Designing a small binder for an AMP-binding protein

How can a small protein cover a surface that mixes greasy side chains, exposed backbone and charged groups, without burying polar atoms that find no partner? That is the problem posed by this site on an AMP-binding protein from Enterobacteriaceae. The structures and outcomes here are a model's predictions, plausible but untested by experiment.

The target, possibly one domain of the full protein, is: DAVERVARYLRQQGIGRGQVVGIIAEHSAQTVMVIYGILRCGAAFLPLNPALPTTRLYAMCRKAQVAHILYDPAMHELTQALALPASSLLQALATSALARE

The 90-residue starting binder is: MSEDEKIDKEVDSRIRIEPGTGLDSYAMGGLAFAMAYYLRGVRNLDEILERAERLAKKNFPELSEEELKEVMEKVKKLLKEVFKELEEEQ

Predicted complex (target, then binder):
């Protein structure tokens, strides 16, 4: 189940209650599953509209104290500019971090 | 306690939309509300949308009634696409 895989992945990254995950992604079924995975692990999510200026996105992340960003691979460069821990949506859906403590 | 109240308590302040970022951002929040009901077994589209709208109104008080209606129309369109994709995966 994709929702449970995402939730498990985020917990392995140390993400849970009281933390905020930023999302930079297009509207798709995968994105919806990822959003619900964030909620399932107890965290909050913050949509980061890639059409906004990077300086505004950076300020939004600072204001909300974003702990992690999940992004559509097409938004890799924008995500790097935010200088926060980040993973692609595909990585979270694949549960590729299962080998971590 | 009803599923509405459980979902409302679980998502309280966990869907964060910055004002001025566009109604598409609020639609993502509404989709999260809708999917919470879907994953708990609700399958009637109108019921899902009605319940998601109630949570969106509570959680996005800065939206006017007209803006909320526009957000929920966007949610409806996206949710229909999500349901189609979920059916096709079976």
């Amino acid at each position: 189940d994709a929702v449970e895989r995402v939730a498990r992945y985020l917990r392995q990254q140390g993400i849970g209650r009281g933390q905020v995950v930023g999302i930079i992604a297009e509207h798709s079924a995968q994105t919806v599953m990822v959003i619900y995975g964030i909620l399932r692990c107890g965290a909050a999510f913050l949509p980061l509209n890639p059409a906004l200026p990077t300086t505004r996105l950076y300020a939004m992340c600072r204001k909300a104290q974003v702990a992690h960003i999940l992004y559509d691979p097409a938004m890799h460069e924008l995500t790097q500019a935010l200088a926060l821990p980040a993973s692609s949506l595909l990585q979270a859906l694949a549960t590729s971090a299962l080998a971590r403590e | 306690m009803s599923e509405d109240e459980k979902i409302d308590k679980e998502v309280d302040s966990r869907i964060r939309i910055e004002p001025g970022t566009g109604l598409d951002s609020y639609a993502m929040g509404g989709l999260a509300f809708a999917m919470a009901y879907y994953l708990r077994g609700v399958r009637n589209l109108d019921e899902i949308l009605e319940r998601a709208e109630r949570l969106a109104k509570k959680n996005f008080p800065e939206l006017s009634e007209e803006e909320l209606k526009e957000v929920m129309e966007k949610v409806k369109k996206l949710l229909k696409e999500v349901f189609k994709e979920l059916e096709e995966e079976q």

At the start, binder R14 ends the first helix and leads into a loop that runs along the target's A44 to P47 strand. The binder's second and fourth helices cover the target from H27 to Y36. Each round mutates the reference, meaning the best design so far, and is judged against it.

Is T21S predicted to be a help, a hindrance, or neither for binding? Neither, really, so the reference stays. Serine in this binder loop keeps the backbone hydrogen bond to target N49 but gives up threonine's packing against target L52 and M60. Those contacts seem to contribute little.

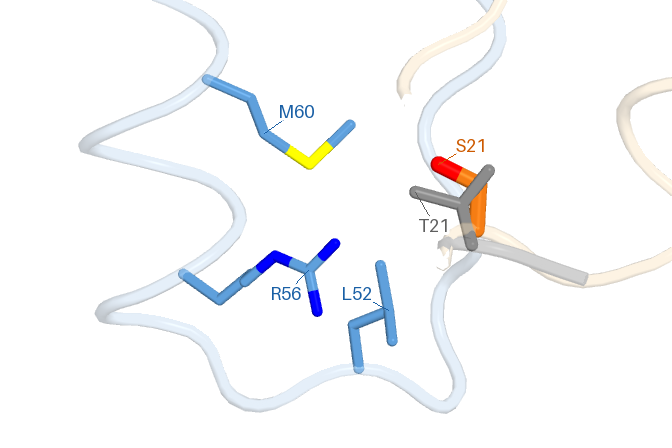
T21S near target L52, R56 and M60, with the old side chain gray, the new one orange and target residues blue. Here and below, any dashes link polar atoms that lie close in one sampled model; only those that persist from model to model count as bonds in the text.

Is the S25T variant predicted to improve on the reference? Yes, and it becomes the new reference. Serine in the binder's second helix only grazes target P47 and N49, whereas threonine rests against P47. Its extra methyl group probably fills a small gap beside the proline ring. Binder L78 also gains contact with target S28 and V32.

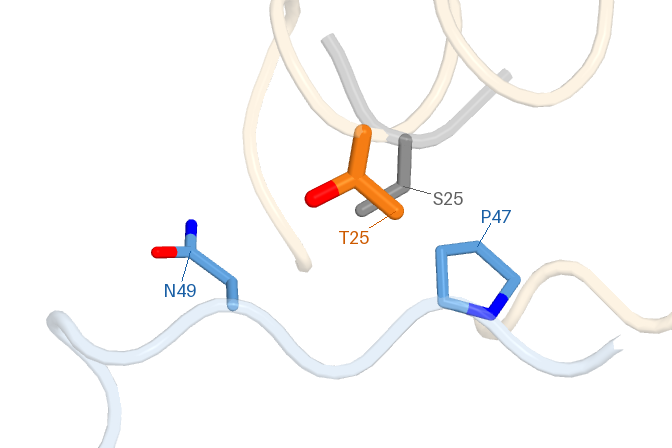
S25T beside target P47 and N49.

Does predicted binding survive T21D/A36S/E81Q intact? No, it weakens, and the mutations are dropped. In the binder's loop, D21 adds a salt bridge to target R56. On the helices, S36 scarcely reaches target L39, like the alanine before it, and Q81 loosens a contact with target A29. Binder L78 also loses target V32. The salt bridge apparently cannot offset the thinner packing, though no single mutation can be blamed.

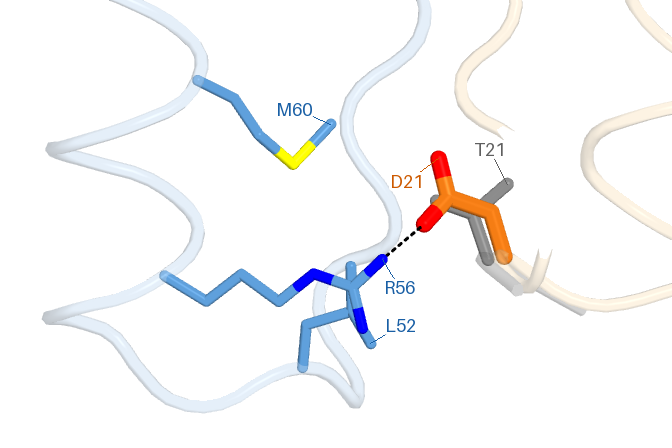
T21D with target L52, R56 and M60.

What is the predicted verdict on L39E: help, hindrance or neither? A hindrance, so this round keeps the leucine. On the binder's second helix, it lies against target Y36, L39 and R40. Glutamate hydrogen-bonds to Y36 and forms a salt bridge with R40, but leaves target L39, while binder M28 loses target F45 and binder L78 loses target V32. In this setting, the polar gains may not repay the lost nonpolar contact.

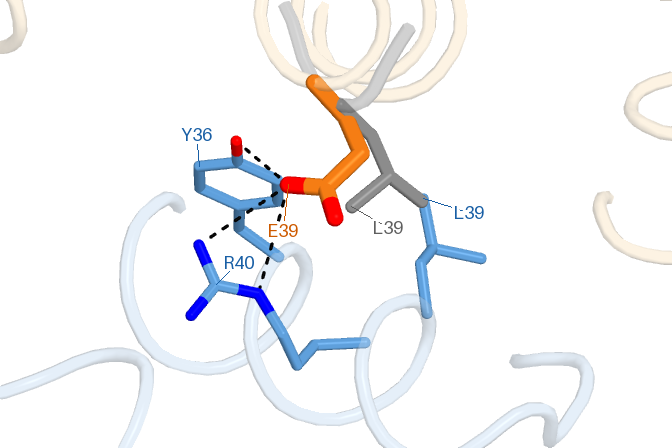
L39E among target Y36, L39 and R40.

Would L78M be expected to improve on the reference? No, it is a step backward and is set aside. Leucine on the binder's fourth helix touches target H27, S28 and V32, while methionine reaches only H27. With these neighbors, the flexible chain seems to settle where it covers less of the target.

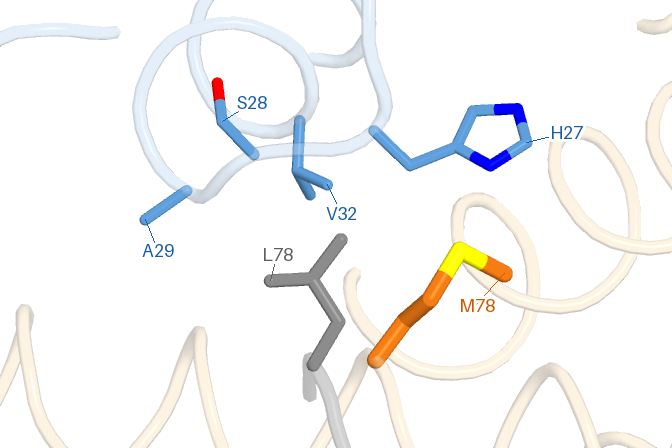
L78M near target H27, S28, A29 and V32.

Does modelled binding come through V82I intact? No, it weakens, so valine stays. Both side chains sit on the binder's fourth helix against target A29 and V32. Elsewhere, binder L39 loses target L39 and R40, and binder L78 loses target S28. The added bulk may nudge the helices out of position.

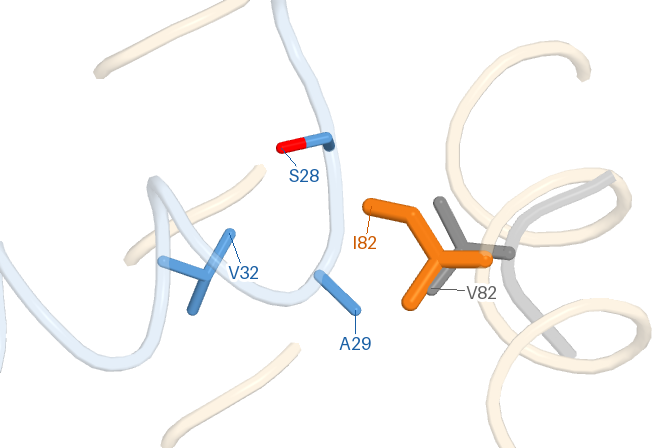
V82I by target S28, A29 and V32, with the old binder laid onto the new pose.

Should R14V/L78M/V82L help predicted binding, hinder it, or neither? It hinders it badly and is discarded. The model finds no reliable placement for the binder, so new contacts cannot be read. Binder R14 had hydrogen-bonded to the backbone of target L39 and A43, which a valine side chain cannot do. That is a plausible cause, but the two fourth-helix mutations also alter residues that cover target V32.

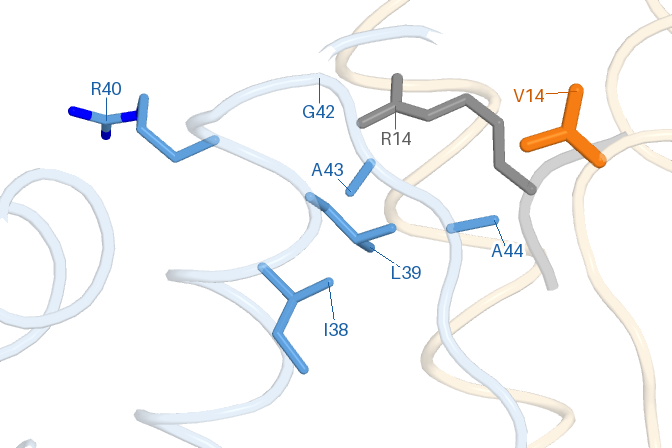
R14V with target I38, L39, R40, G42, A43 and A44.

Is M28R predicted to do better than the reference? No, it does worse, and methionine remains. From the binder's second helix, methionine lies against target H27, F45 and P47. Arginine finds hydrogen bonds to the backbone of target A25 and E26, but leaves F45, and binder D24 loses its hold on target H27. A charged group probably suits this largely nonpolar spot poorly.

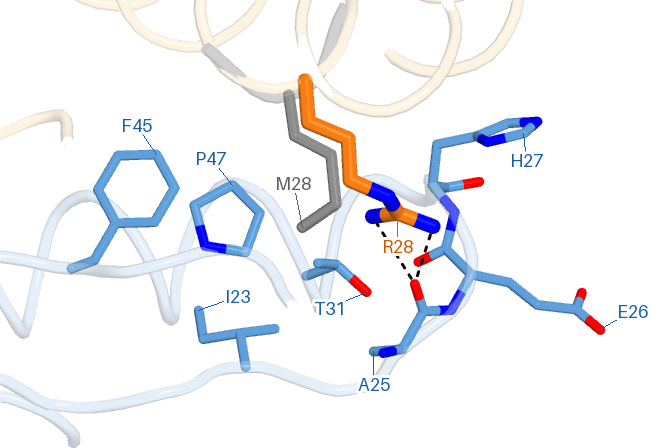
M28R amid target I23, A25, E26, H27, T31, F45 and P47.

Does predicted binding survive L31E? Yes, and it improves, making this the reference. Leucine on the binder's second helix touches target V32. Glutamate keeps that contact and also packs against and hydrogen-bonds to target H27. Its carbon stem can serve the valine while its carboxylate pairs with the histidine, which likely outweighs the loss of binder D24's backbone hydrogen bond to H27.

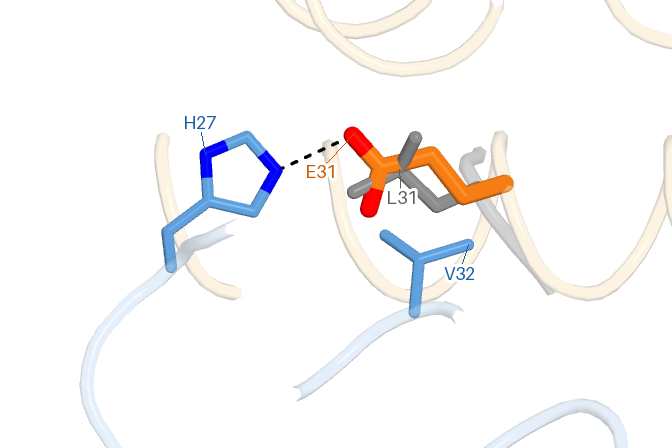
L31E beside target H27 and V32.

Is A32R a help, a hindrance or neither in the prediction? A large hindrance, and it is rejected. Alanine on the binder's second helix sits against target F45. Arginine additionally reaches target Y36 and L39, but binder R14 loses its hydrogen bond to the backbone of target A43, and binder Y38 loses target Y36. A long, charged chain seems to crowd this greasy spot.

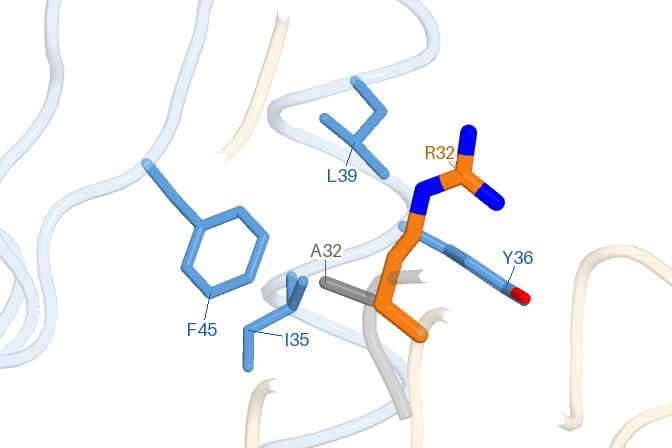
A32R among target I35, Y36, L39 and F45.

Is A32E/L78I/V82I a predicted improvement on the reference? No, it is a long step backward, and the reference stands. Binder E32 pushes in among target V32, I35, Y36, L39 and F45, and binder R14 again loses its bond to target A43. The fourth-helix isoleucines keep their predecessors' contacts. Burying a carboxylate is the likeliest cost, although this round does not isolate it.

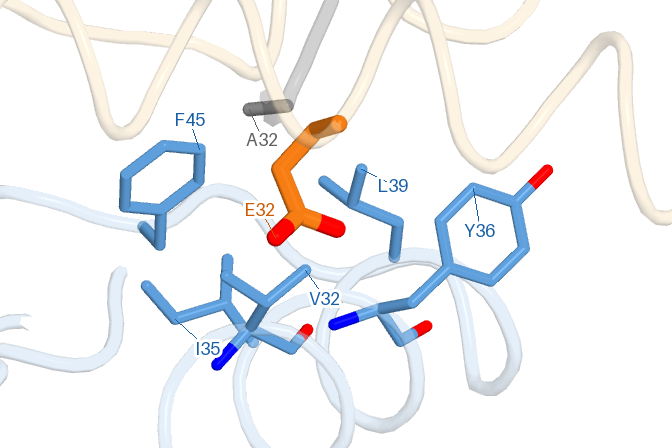
A32E with target V32, I35, Y36, L39 and F45.

Does computed binding hold up under R16K/I17V/L39E? Yes, and it improves, so all three are carried forward. In the binder's loop, K16 keeps the backbone pairing with target F45 and adds packing on target V20, A44 and L46, while V17 holds target P47 as isoleucine did. Binder E39 again bonds to target Y36 and R40. Since L39E alone hurt earlier, the gain may come from the loop or from the changed surroundings, which now include binder E31.

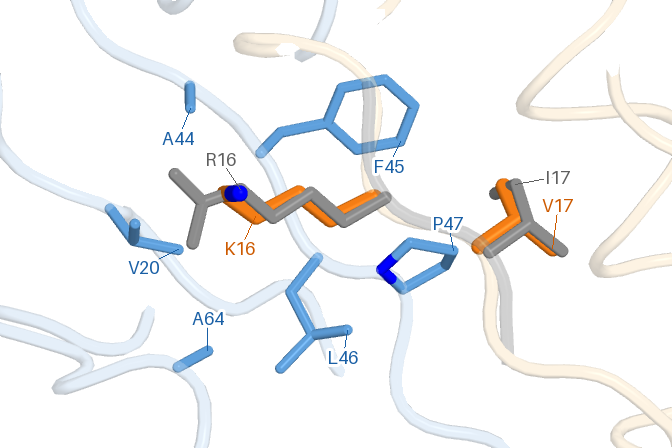
R16K and I17V near target V20, A44, F45, L46, P47 and A64.

What does the model make of D24K/E31L/A32K: help, hindrance or neither? A severe hindrance, and none of it is kept. No trustworthy complex emerges. All three lie on the binder's second helix, where D24 and E31 had contacted target H27 and A32 had touched target F45. Losing the E31 hydrogen bond and putting another long, charged chain at position 32 could both contribute.

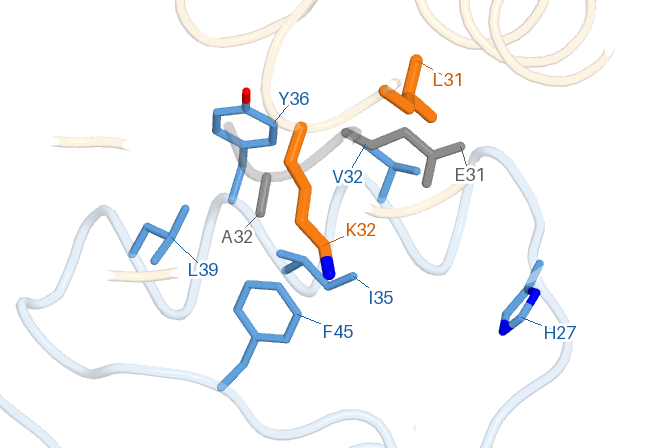
A32K and E31L with target H27, V32, I35, Y36, L39 and F45.

Is L78V expected to beat the reference? No, they are roughly equal, so leucine stays. Binder L78 now touches target H27 and S28, and valine keeps H27 while trading S28 for A29 and V32. This patch seems able to accept more than one aliphatic shape.

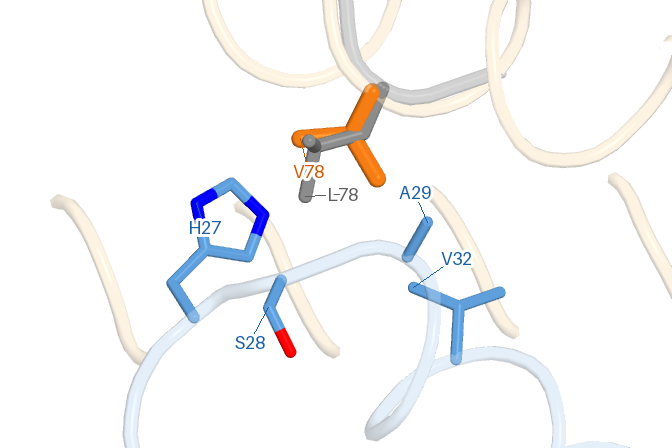
L78V against target H27, S28, A29 and V32.

Does predicted binding survive G20D/L78Y/V82E? No, it weakens sharply, and the reference is unchanged. In the binder's loop, D20 hardly meets target L52 and R56, like glycine before it. Binder Y78 spreads onto target A29 and V32, while binder E82 leaves A29 and lies against V32, M33 and Y36. Binder E39 loses a hydrogen bond to target Y36. A bulky ring and a charge on this greasy face may disturb the fit, but their effects cannot be separated.

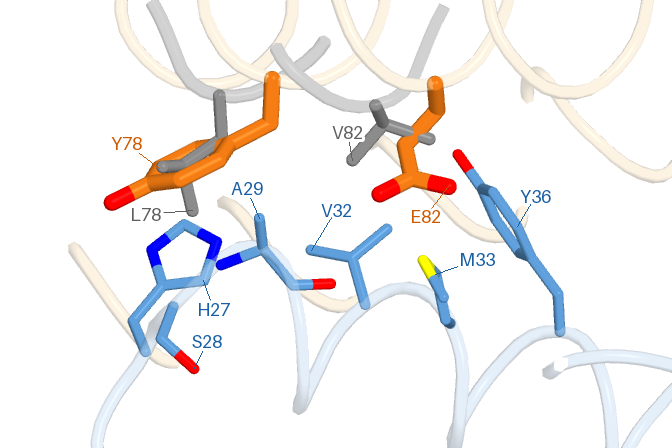
L78Y and V82E with target H27, S28, A29, V32, M33 and Y36.

On the present reference, is T21S a predicted help, a hindrance or neither? Neither, once again, and it is not adopted in this round. The binder's loop keeps its backbone hydrogen bond to target N49 and loses contact with target L52, again suggesting that the methyl group is dispensable.

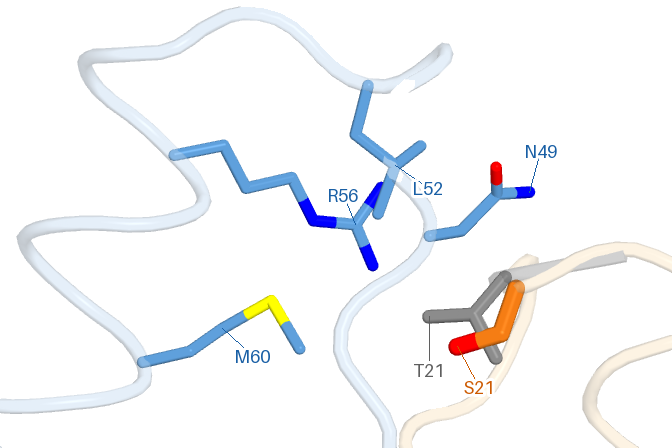
T21S near target N49, L52, R56 and M60.

Is G30L predicted to improve on the reference? No, it is about level, and glycine stays. Neither residue at this position on the binder's second helix makes lasting contact with the target, which probably explains the indifference.

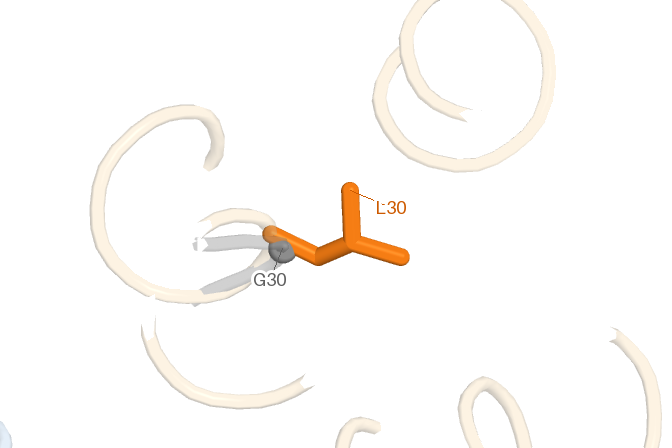
G30L, with no target residue close enough to be drawn.

Does modelled binding come through I15V/T21S/L78M intact? Yes, and it improves, giving a new reference. In the binder's loop, V15 keeps target F45, and S21 keeps the bond to target N49 while releasing L52. Binder M78 now spans target H27, S28, A29 and V32, far more than it covered when tried alone. That wider coverage may help and may depend on neighbors such as binder E31, but the credit belongs to the combination.

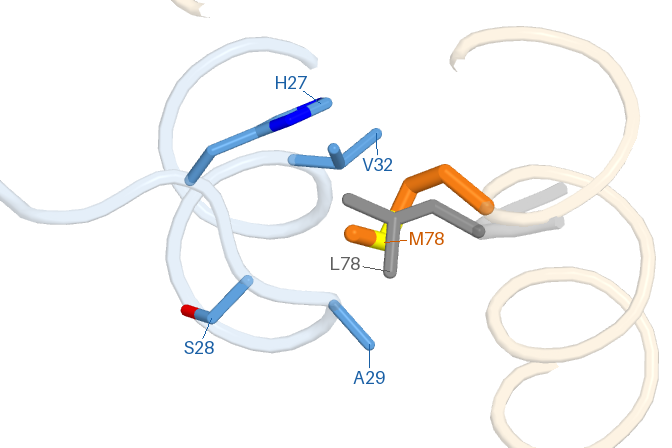
L78M against target H27, S28, A29 and V32.

This last reference is the best design overall, and is predicted to bind far better than the start, with a confidently modelled interface. It carries I15V/R16K/I17V/T21S/S25T/L31E/L39E/L78M.

Its sequence is: MSEDEKIDKEVDSRVKVEPGSGLDTYAMGGEAFAMAYYERGVRNLDEILERAERLAKKNFPELSEEELKEVMEKVKKMLKEVFKELEEEQ

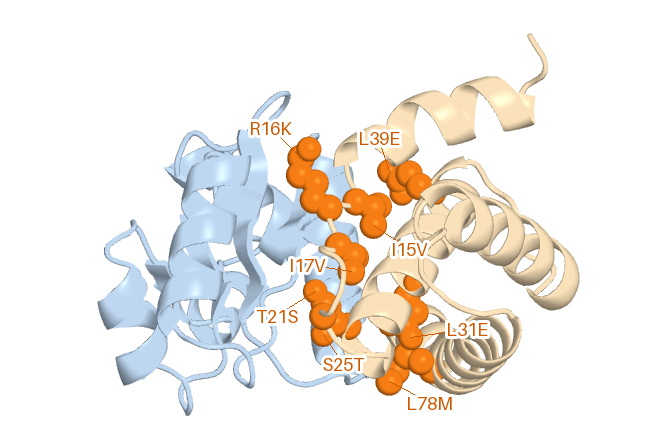
The whole final complex, with the target pale blue, the binder pale orange and the side chains that differ from the start as orange spheres.

What, then, does this target want? The predictions favor a binder loop that pairs backbone to backbone with target F45, with small aliphatic residues at binder positions 15 and 17 against target F45 and P47. They support keeping binder R14 for its bonds to the target backbone, although it is never mutated alone. On the second helix, they favor T25 against target P47, nonpolar M28, an E31 that bonds to target H27, and a small A32 against target F45. On the fourth, they favor valine at position 82 and an aliphatic chain at 78 over target H27 to V32.

Binder M78 and E39 succeed only in combination, so they need judging in context, while positions 21 and 30 tolerate the serine and leucine tried there. The predictions argue against arginine at binder position 28, extra bulk at 82 and, most of all, long charged chains at 32. An added hydrogen bond or salt bridge is no assurance of better predicted binding when nearby packing is lost.